Antibody mutations against the sugar isomerase QdtA

The target is a sugar 3,4-ketoisomerase QdtA cupin domain-containing protein from Flavobacteriales. Its site comprises a helical stretch, the following strand and nearby loops.

Target sequence: MQVIKGATFEDFRGIVKFVNDFDMTKVVRMYSIYPNKNVIRAWQGHKMEYKWFFVAKGAILVKVRNMLTNEVHDFHLSENEAQILEISGGNYNGFQALTEDSILIVYSNFSVKESLLDDYRQSIEAYPW

Starting antibody Fv: VH: QVQLQESGPGLVKPSETLSLTCTVSGFLDDSYLYHWVRQAPGKGLEWLGVILVNGLSLYNTPFTSRLTISVDTSKNQFSLKLSSVTAADTAVYYCARSDDNYFDHWGQGTLVTVSS VL: EIVLTQSPDFQSVTPKEKVTITCRASQSIDNDLHWYQQKPDQSPKLLIKHASTLQSGIPSRFSGSGSGTDFTLTINSLEAEDAATYYCQQGYGKPFTFGQGTKLEIK

Structure prediction before any mutation:
Amino acid sequence: MQVIKGATFEDFRGIVKFVNDFDMTKVVRMYSIYPNKNVIRAWQGHKMEYKWFFVAKGAILVKVRNMLTNEVHDFHLSENEAQILEISGGNYNGFQALTEDSILIVYSNFSVKESLLDDYRQSIEAYPW
Amino acid sequence: QVQLQESGPGLVKPSETLSLTCTVSGFLDDSYLYHWVRQAPGKGLEWLGVILVNGLSLYNTPFTSRLTISVDTSKNQFSLKLSSVTAADTAVYYCARSDDNYFDHWGQGTLVTVSS
Amino acid sequence: EIVLTQSPDFQSVTPKEKVTITCRASQSIDNDLHWYQQKPDQSPKLLIKHASTLQSGIPSRFSGSGSGTDFTLTINSLEAEDAATYYCQQGYGKPFTFGQGTKLEIK
Repeated sequence: MQVIKGATFEDFRGIVKFVNDFDMTKVVRMYSIYPNKNVIRAWQGHKMEYKWFFVAKGAILVKVRNMLTNEVHDFHLSENEAQILEISGGNYNGFQALTEDSILIVYSNFSVKESLLDDYRQSIEAYPW
Repeated sequence: QVQLQESGPGLVKPSETLSLTCTVSGFLDDSYLYHWVRQAPGKGLEWLGVILVNGLSLYNTPFTSRLTISVDTSKNQFSLKLSSVTAADTAVYYCARSDDNYFDHWGQGTLVTVSS
Repeated sequence: EIVLTQSPDFQSVTPKEKVTITCRASQSIDNDLHWYQQKPDQSPKLLIKHASTLQSGIPSRFSGSGSGTDFTLTINSLEAEDAATYYCQQGYGKPFTFGQGTKLEIK
């Protein structure tokens, strides 16, 4: 996993956030999640699928856990920074909205059926947040 | 109504390769996943693996070195090859279809016996 | 891997009885628990999906309940044709796993 940094531009019309180093040539699916504040959604993982997380509004804590080592990395994504979190295959992820009205946009290189084939889950009871 | 039918030899010698084919009525539909599941005599069900029409596949961990699942869209078939078989591989083999994480359509099953 | 434990392994029952079969998962699997019926020399048949959703064409005497780790299949007023082995299956994690089965016989 890695963070792909972007930038912002602001003038009298408002703010544009952009991440031009995000290579979208393999992206085949996108969806948005409107998580309730403080609700934890974990753990979903993939051995082959890549996912990219972008926070359009609010703030979201994302945890990425390596499937082999169980090493956990925390990522704070917010509307205040233009950045994409790339989550490679071989990781579980989970997230928790830290603000009301948070919006998470997810991009993927797998179709819905490919993602279903490559879907691995582990309960919070088995591995606590 | 989709129908799935397993075919292949019912007797395989130890150390050889078990080879089965599932024929799907109509066509192999890319909105579904196609699975192999087996059941040893008097035992429960064991999921072996899954394949999509585009060839992407996933195998149950104990079988990753021995199992190959493949598709042939021109014949509306998907196939199973299990190498280096032993008596422990004696089972009824089912093909199945899903659009979720459960199996809504099954073939009739075919018994494969591994014996010298 | 997620282990599913069914109870009982075997039950001899009288027609018209209410029958309850349980399935316990080794970890929480939300509602990704599915039930199958298998009659002798036949393939499994999906009865219940996502813990409680009755599959199309299945008689309403079958129902399912539960979430997390504890799940129940209920047959209200058993019929002779319901003699079979019943399996639970989790779709929450790979590999997909099945319970060991519950065999129902009719007296």

Every structure and outcome here comes from computation, and nothing has been measured. Antibody residues are marked HC (heavy chain) or LC (light chain) and numbered sequentially along each chain; unmarked residues are the target's. Each mutant is built from and compared with the reference, the best design so far.

Q: What does HC Leu52 to Asn do? This CDR-H2 leucine rests against Lys113, Glu114 and Leu117.

A: It is predicted to be very harmful, leaving no reliable pose. A polar amide probably cannot replace leucine's hydrophobic cover over the helical stretch.

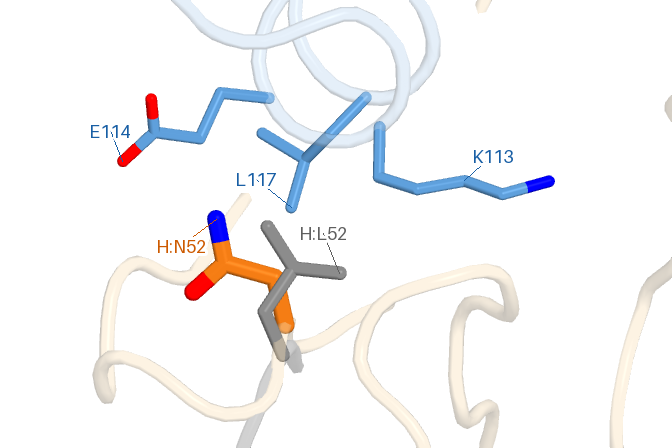
HC Leu52 to Asn on the reference pose, with the old side chain gray, the new one orange, and target Lys113, Glu114 and Leu117 blue. Throughout, dashed lines are the polar contacts of just the one model drawn; the discussion ignores those that don't recur across predictions.

Q: What about HC Leu58 to Asn, where the leucine touches Leu117 and Tyr120?

A: This mutation is predicted to be very helpful, and the mutant becomes the reference. Asparagine still meets Leu117 and adds hydrogen bonds to its backbone and to Tyr120. It likely satisfies polar groups that leucine can only cover.

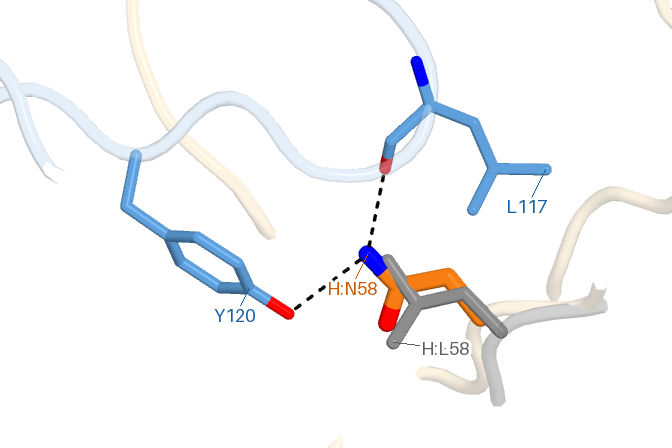
HC Leu58 to Asn beside Leu117 and Tyr120.

Q: How do LC Gln55 to Leu and LC Tyr92 to Phe fare? The glutamine has no consistent target contact, while the tyrosine lies against Arg121.

A: The pair is predicted to be harmless but no improvement, so the reference stays. LC Leu55 finds no steady partner, and LC Phe92 contacts Arg121 and Gln122, suggesting that the tyrosine hydroxyl is dispensable.

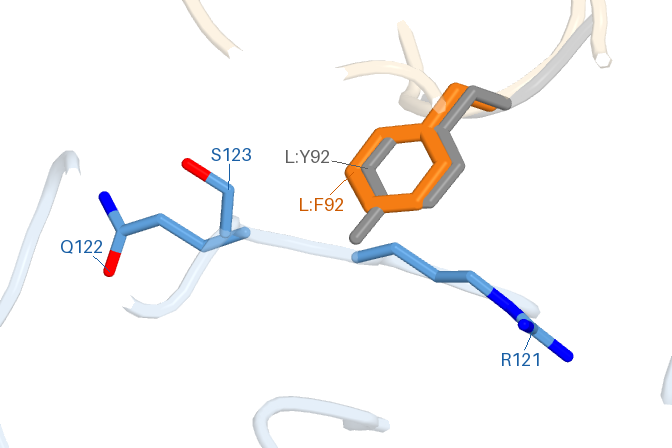
LC Tyr92 to Phe with Arg121, Gln122 and Ser123.

Q: What follows from HC Tyr34 to Trp with HC Leu56 to Ala? The tyrosine makes no lasting contact, whereas the leucine nestles among Met48, Phe110, Glu114 and Leu117.

A: Together they are predicted to be very harmful. No dependable pose emerges. Alanine is probably too short to cover this largely hydrophobic patch, though the two effects are not separated.

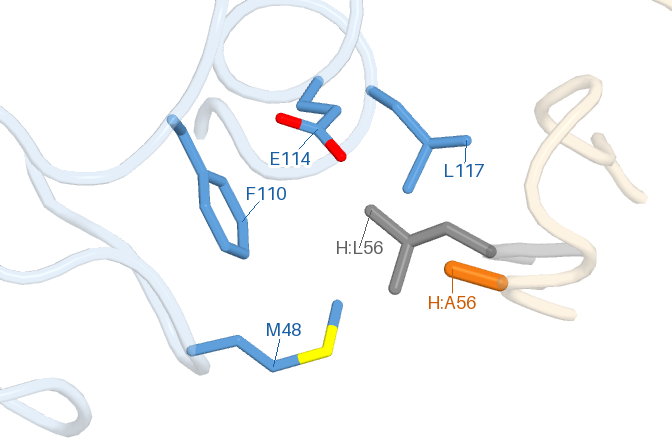
HC Leu56 to Ala on the reference pose, with Met48, Phe110, Glu114 and Leu117.

Q: And HC Asn54 to Arg with HC Asn58 to Trp? The first asparagine hydrogen-bonds to Glu114, the second to Tyr120 and the Leu117 backbone.

A: The prediction is strongly harmful, with the antibody's placement uncertain. Arginine could complement Glu114 in charge, but both replacements may be too bulky for these close hydrogen bonds.

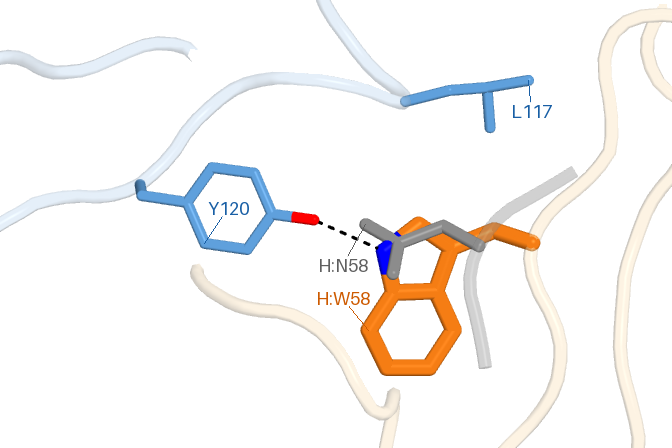
HC Asn58 to Trp near Leu117 and Tyr120.

Q: What happens with HC Leu52 to Asp and LC Lys94 to Asn? The leucine covers the helical stretch. The CDR-L3 lysine lies along Leu117 and Tyr120 and hydrogen-bonds to the backbones of Leu116, Leu117 and Asp119.

A: This combination is predicted to be severely harmful and yields no trustworthy pose. Aspartate may repel Glu114, and asparagine likely lacks lysine's reach.

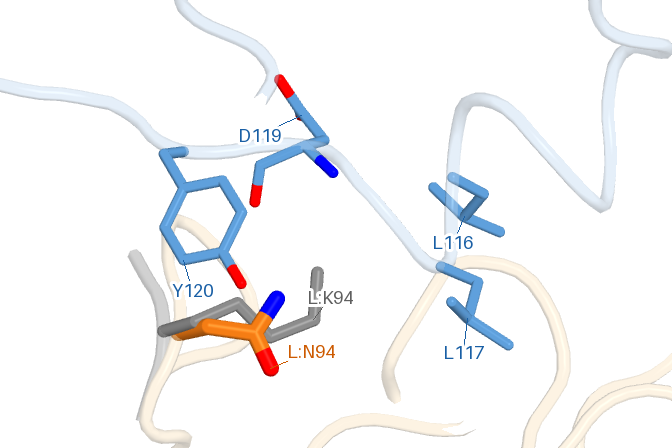
LC Lys94 to Asn on the reference pose, with Leu116, Leu117, Asp119 and Tyr120.

Q: What if HC Leu56 to Ala accompanies LC Gly93 to Ile? The leucine covers the patch around Met48 and Phe110, and the glycine grazes Arg121.

A: These mutations are predicted to be very harmful. The pose shifts, with HC Ala56 only brushing Val112 and Leu116, and LC Ile93 brushing Tyr120. Leu117 loses its packing with HC Leu33 and HC Val50 and its hydrogen bond with HC Asn58. Both alanine mutants point toward a need for HC Leu56, although neither isolates it.

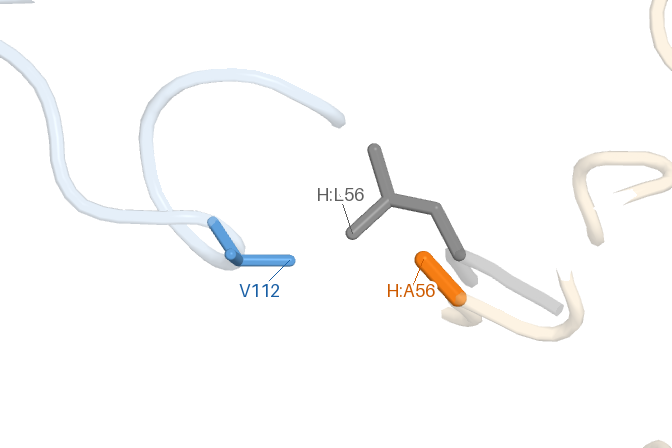
HC Leu56 to Ala near Val112, with the reference overlaid on the mutant's pose.

Q: How about HC Asn58 to Phe with LC Ser28 to Lys? The asparagine bonds to Leu117 and Tyr120, while the serine skims Ser123 and Glu125.

A: A very harmful effect is predicted, with no convincing pose. Phenylalanine's inability to make the amide's hydrogen bonds is a plausible cause, but the lysine may contribute.

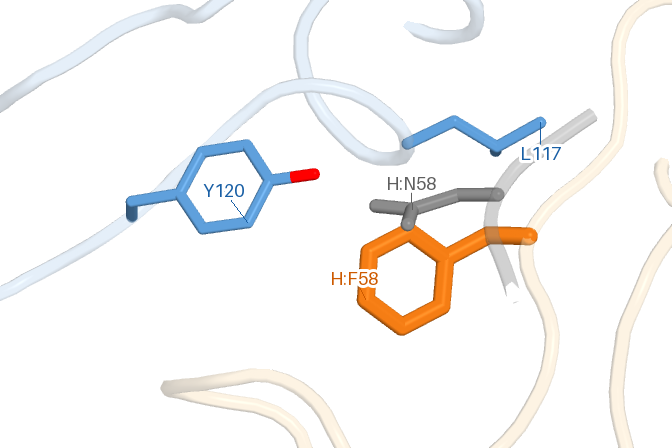
HC Asn58 to Phe beside Leu117 and Tyr120.

Q: What comes of HC Ser31 to Trp? This CDR-H1 serine only just reaches Lys113.

A: It is predicted to be very harmful. Tryptophan lies against Lys113 and bonds to it through its own backbone, but LC Lys94 loses its hydrogen bond to the Leu117 backbone. The ring may disturb the wider fit, though the contacts hardly explain so large an effect.

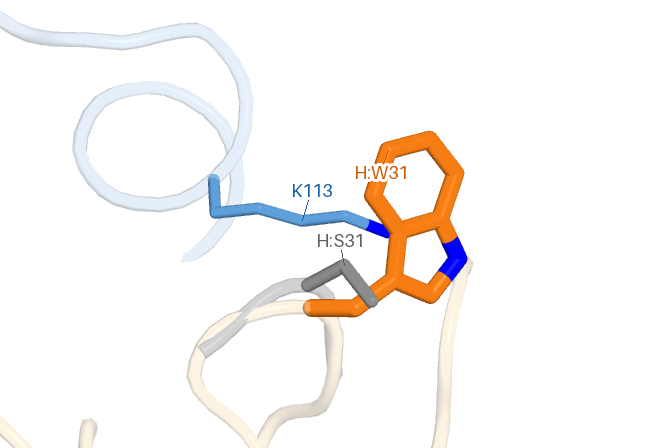
HC Ser31 to Trp next to Lys113.

Q: And HC Leu33 to Trp with HC Ile51 to Phe? The leucine presses against Leu117, which the isoleucine scarcely touches.

A: The pair is predicted to be highly harmful, and the antibody cannot be placed reliably. Larger rings probably crowd Leu117 or distort the binding loops.

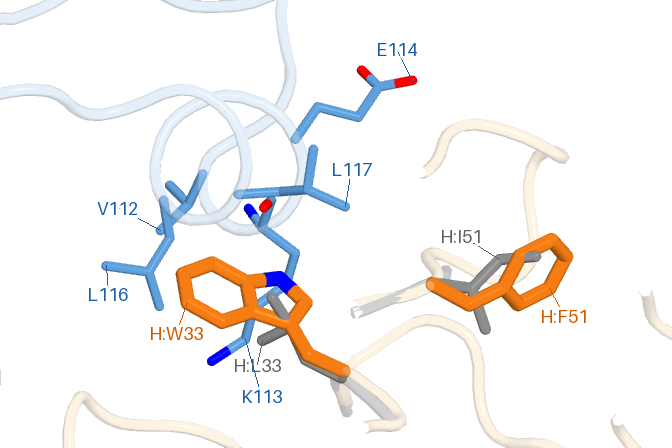
HC Leu33 to Trp and HC Ile51 to Phe on the reference pose, with Val112, Lys113, Glu114, Leu116 and Leu117.

Q: What does HC Val50 to Asp do? The valine also sits against Leu117.

A: This single mutation is predicted to be very harmful. The antibody adopts another pose, in which aspartate has no stable target contact. Burying a charge against leucine is likely too costly.

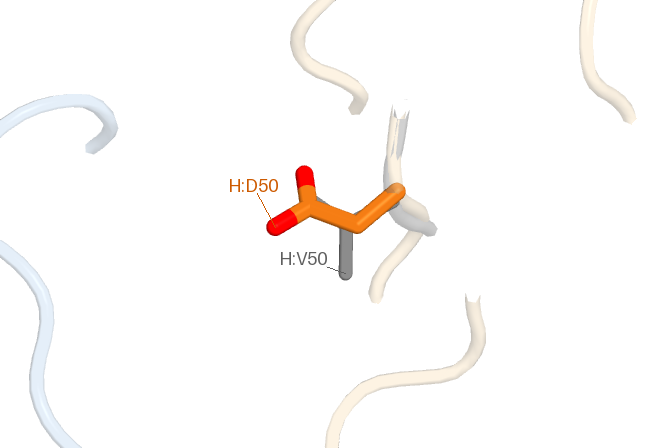
HC Val50 to Asp, with the reference overlaid on the mutant's pose.

Q: What about HC Tyr34 to Trp with HC Ser98 to Thr? Neither original residue consistently touches the target.

A: They are predicted to be helpful, and both enter the reference. The new residues also lack steady target contacts. LC Lys94 trades its earlier bonds to the Leu117 and Asp119 backbones for a backbone-to-backbone bond with Asp119. The contacts offer no clear explanation, though better loop support is possible.

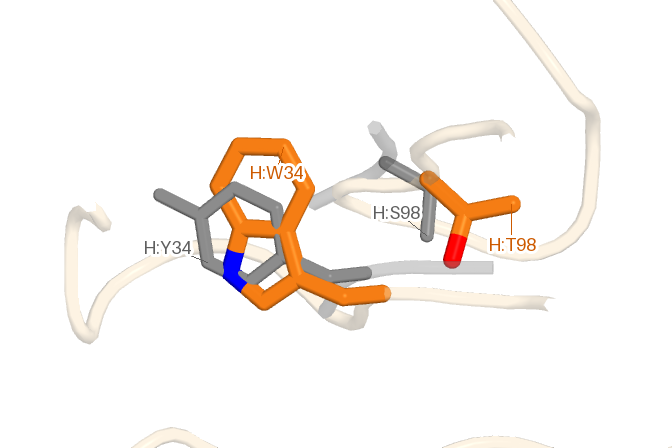
HC Tyr34 to Trp and HC Ser98 to Thr.

Q: How do HC Asn54 to Glu and LC Lys94 to Asn fare? The asparagine bonds to Glu114, while the lysine bonds to Leu116 and Asp119 and lies along Leu117 and Tyr120.

A: The result is predicted to be very harmful. In a different pose, HC Glu54 forms a salt bridge with Arg121 and LC Asn94 touches Leu117. Repulsion from Glu114, loss of lysine's reach, or both may undermine the original arrangement.

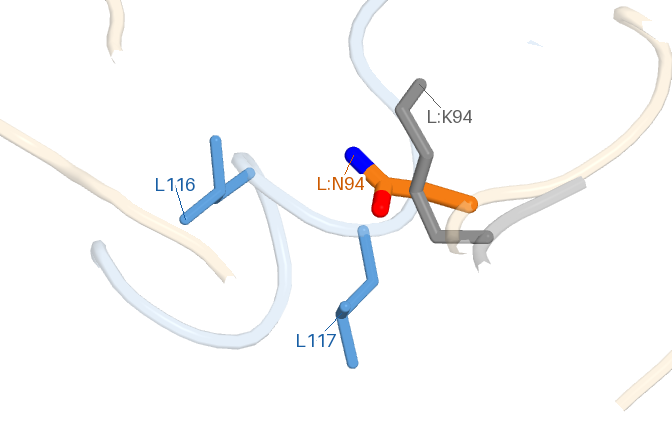
LC Lys94 to Asn near Leu116 and Leu117, with the reference overlaid on the mutant's pose.

Q: What happens with HC Leu33 to Asn and HC Asp99 to Glu? The leucine contacts Leu117, and the CDR-H3 aspartate's backbone bonds to Lys113.

A: Strongly harmful is the prediction. The antibody docks differently, with HC Asn33 hydrogen-bonding to Asp119 and Arg121, and HC Glu99 touching Gln122 and bonding to Ser123. These polar contacts apparently cannot replace the hydrophobic fit around Leu117.

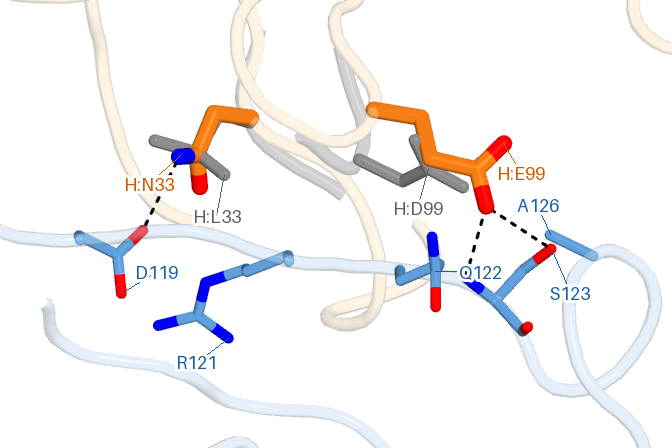
HC Leu33 to Asn and HC Asp99 to Glu near Asp119, Arg121, Gln122 and Ser123, with the reference overlaid on the mutant's pose.

Q: And LC Ser28 to Gly with LC Gly93 to Ser? The serine lightly touches Ser123 and Glu125, and the glycine grazes Asp119 and Arg121.

A: This pair is predicted to be helpful and joins the reference. LC Gly28 merely brushes Ser123, while LC Ser93 fits against Tyr120 and Arg121 and hydrogen-bonds to the Arg121 backbone. That hold on the strand may explain the gain, although neither mutation is tested alone.

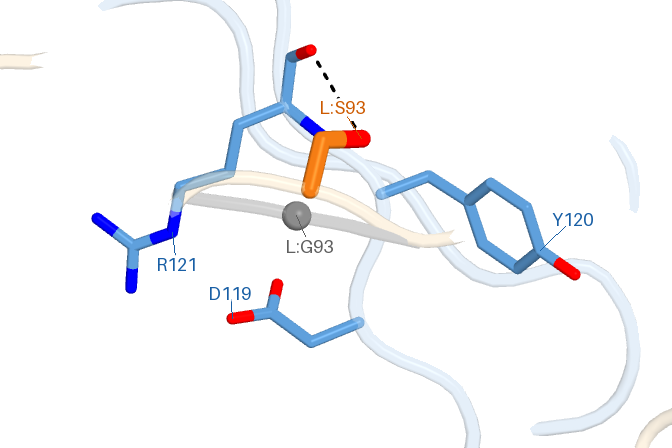
LC Gly93 to Ser with Asp119, Tyr120 and Arg121.

Q: What follows from LC Ser93 to Asn with LC Lys94 to Phe? The serine bonds to Arg121, and the lysine spans Leu116, Leu117, Asp119 and Tyr120.

A: Together they are predicted to be very harmful. LC Asn93 keeps the Arg121 bond, but LC Phe94 retains only packing against Leu117. Although HC Asp99 gains a salt bridge with Lys113, LC Gln27 loses its contacts with Ser123 and Ala126, and LC Tyr92 with Gln122. Removing the lysine's hydrogen bonds may loosen the light chain's fit.

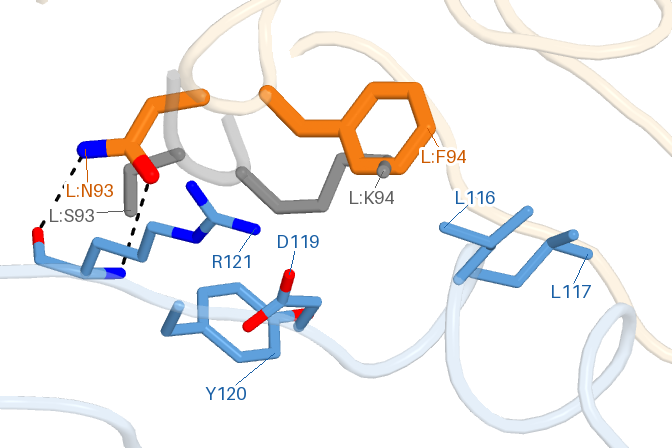
LC Ser93 to Asn and LC Lys94 to Phe with Leu116, Leu117, Asp119, Tyr120 and Arg121.

The best design, predicted to be far better than the start, combines HC Tyr34 to Trp, HC Leu58 to Asn, HC Ser98 to Thr, LC Ser28 to Gly and LC Gly93 to Ser.

Its sequence: VH: QVQLQESGPGLVKPSETLSLTCTVSGFLDDSYLWHWVRQAPGKGLEWLGVILVNGLSNYNTPFTSRLTISVDTSKNQFSLKLSSVTAADTAVYYCARTDDNYFDHWGQGTLVTVSS VL: EIVLTQSPDFQSVTPKEKVTITCRASQGIDNDLHWYQQKPDQSPKLLIKHASTLQSGIPSRFSGSGSGTDFTLTINSLEAEDAATYYCQQGYSKPFTFGQGTKLEIK

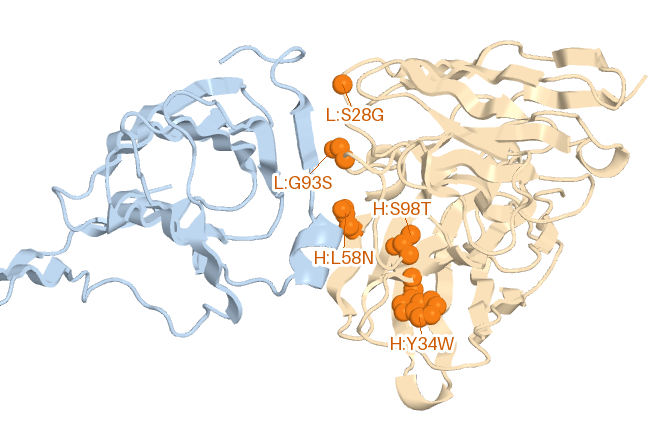
The final complex, with the target pale blue, the antibody pale orange and side chains that differ from the start as orange spheres.

For this target, the predictions favor surrounding Leu117 with medium-sized aliphatic side chains: HC Leu33, HC Val50, HC Leu52 and HC Leu56, the last also reaching Met48 and Phe110. Around that core they favor hydrogen-bonding partners, especially for the target's backbone: asparagines at HC 54 and HC 58, a small serine at LC 93 and a long lysine at LC 94. Either tyrosine or phenylalanine suits LC 92.

They disfavor polar or charged residues in the core and tryptophan at HC 31. Paired mutations also argue against shrinking HC Leu56, putting rings at HC 33 or HC 58, and replacing LC Lys94.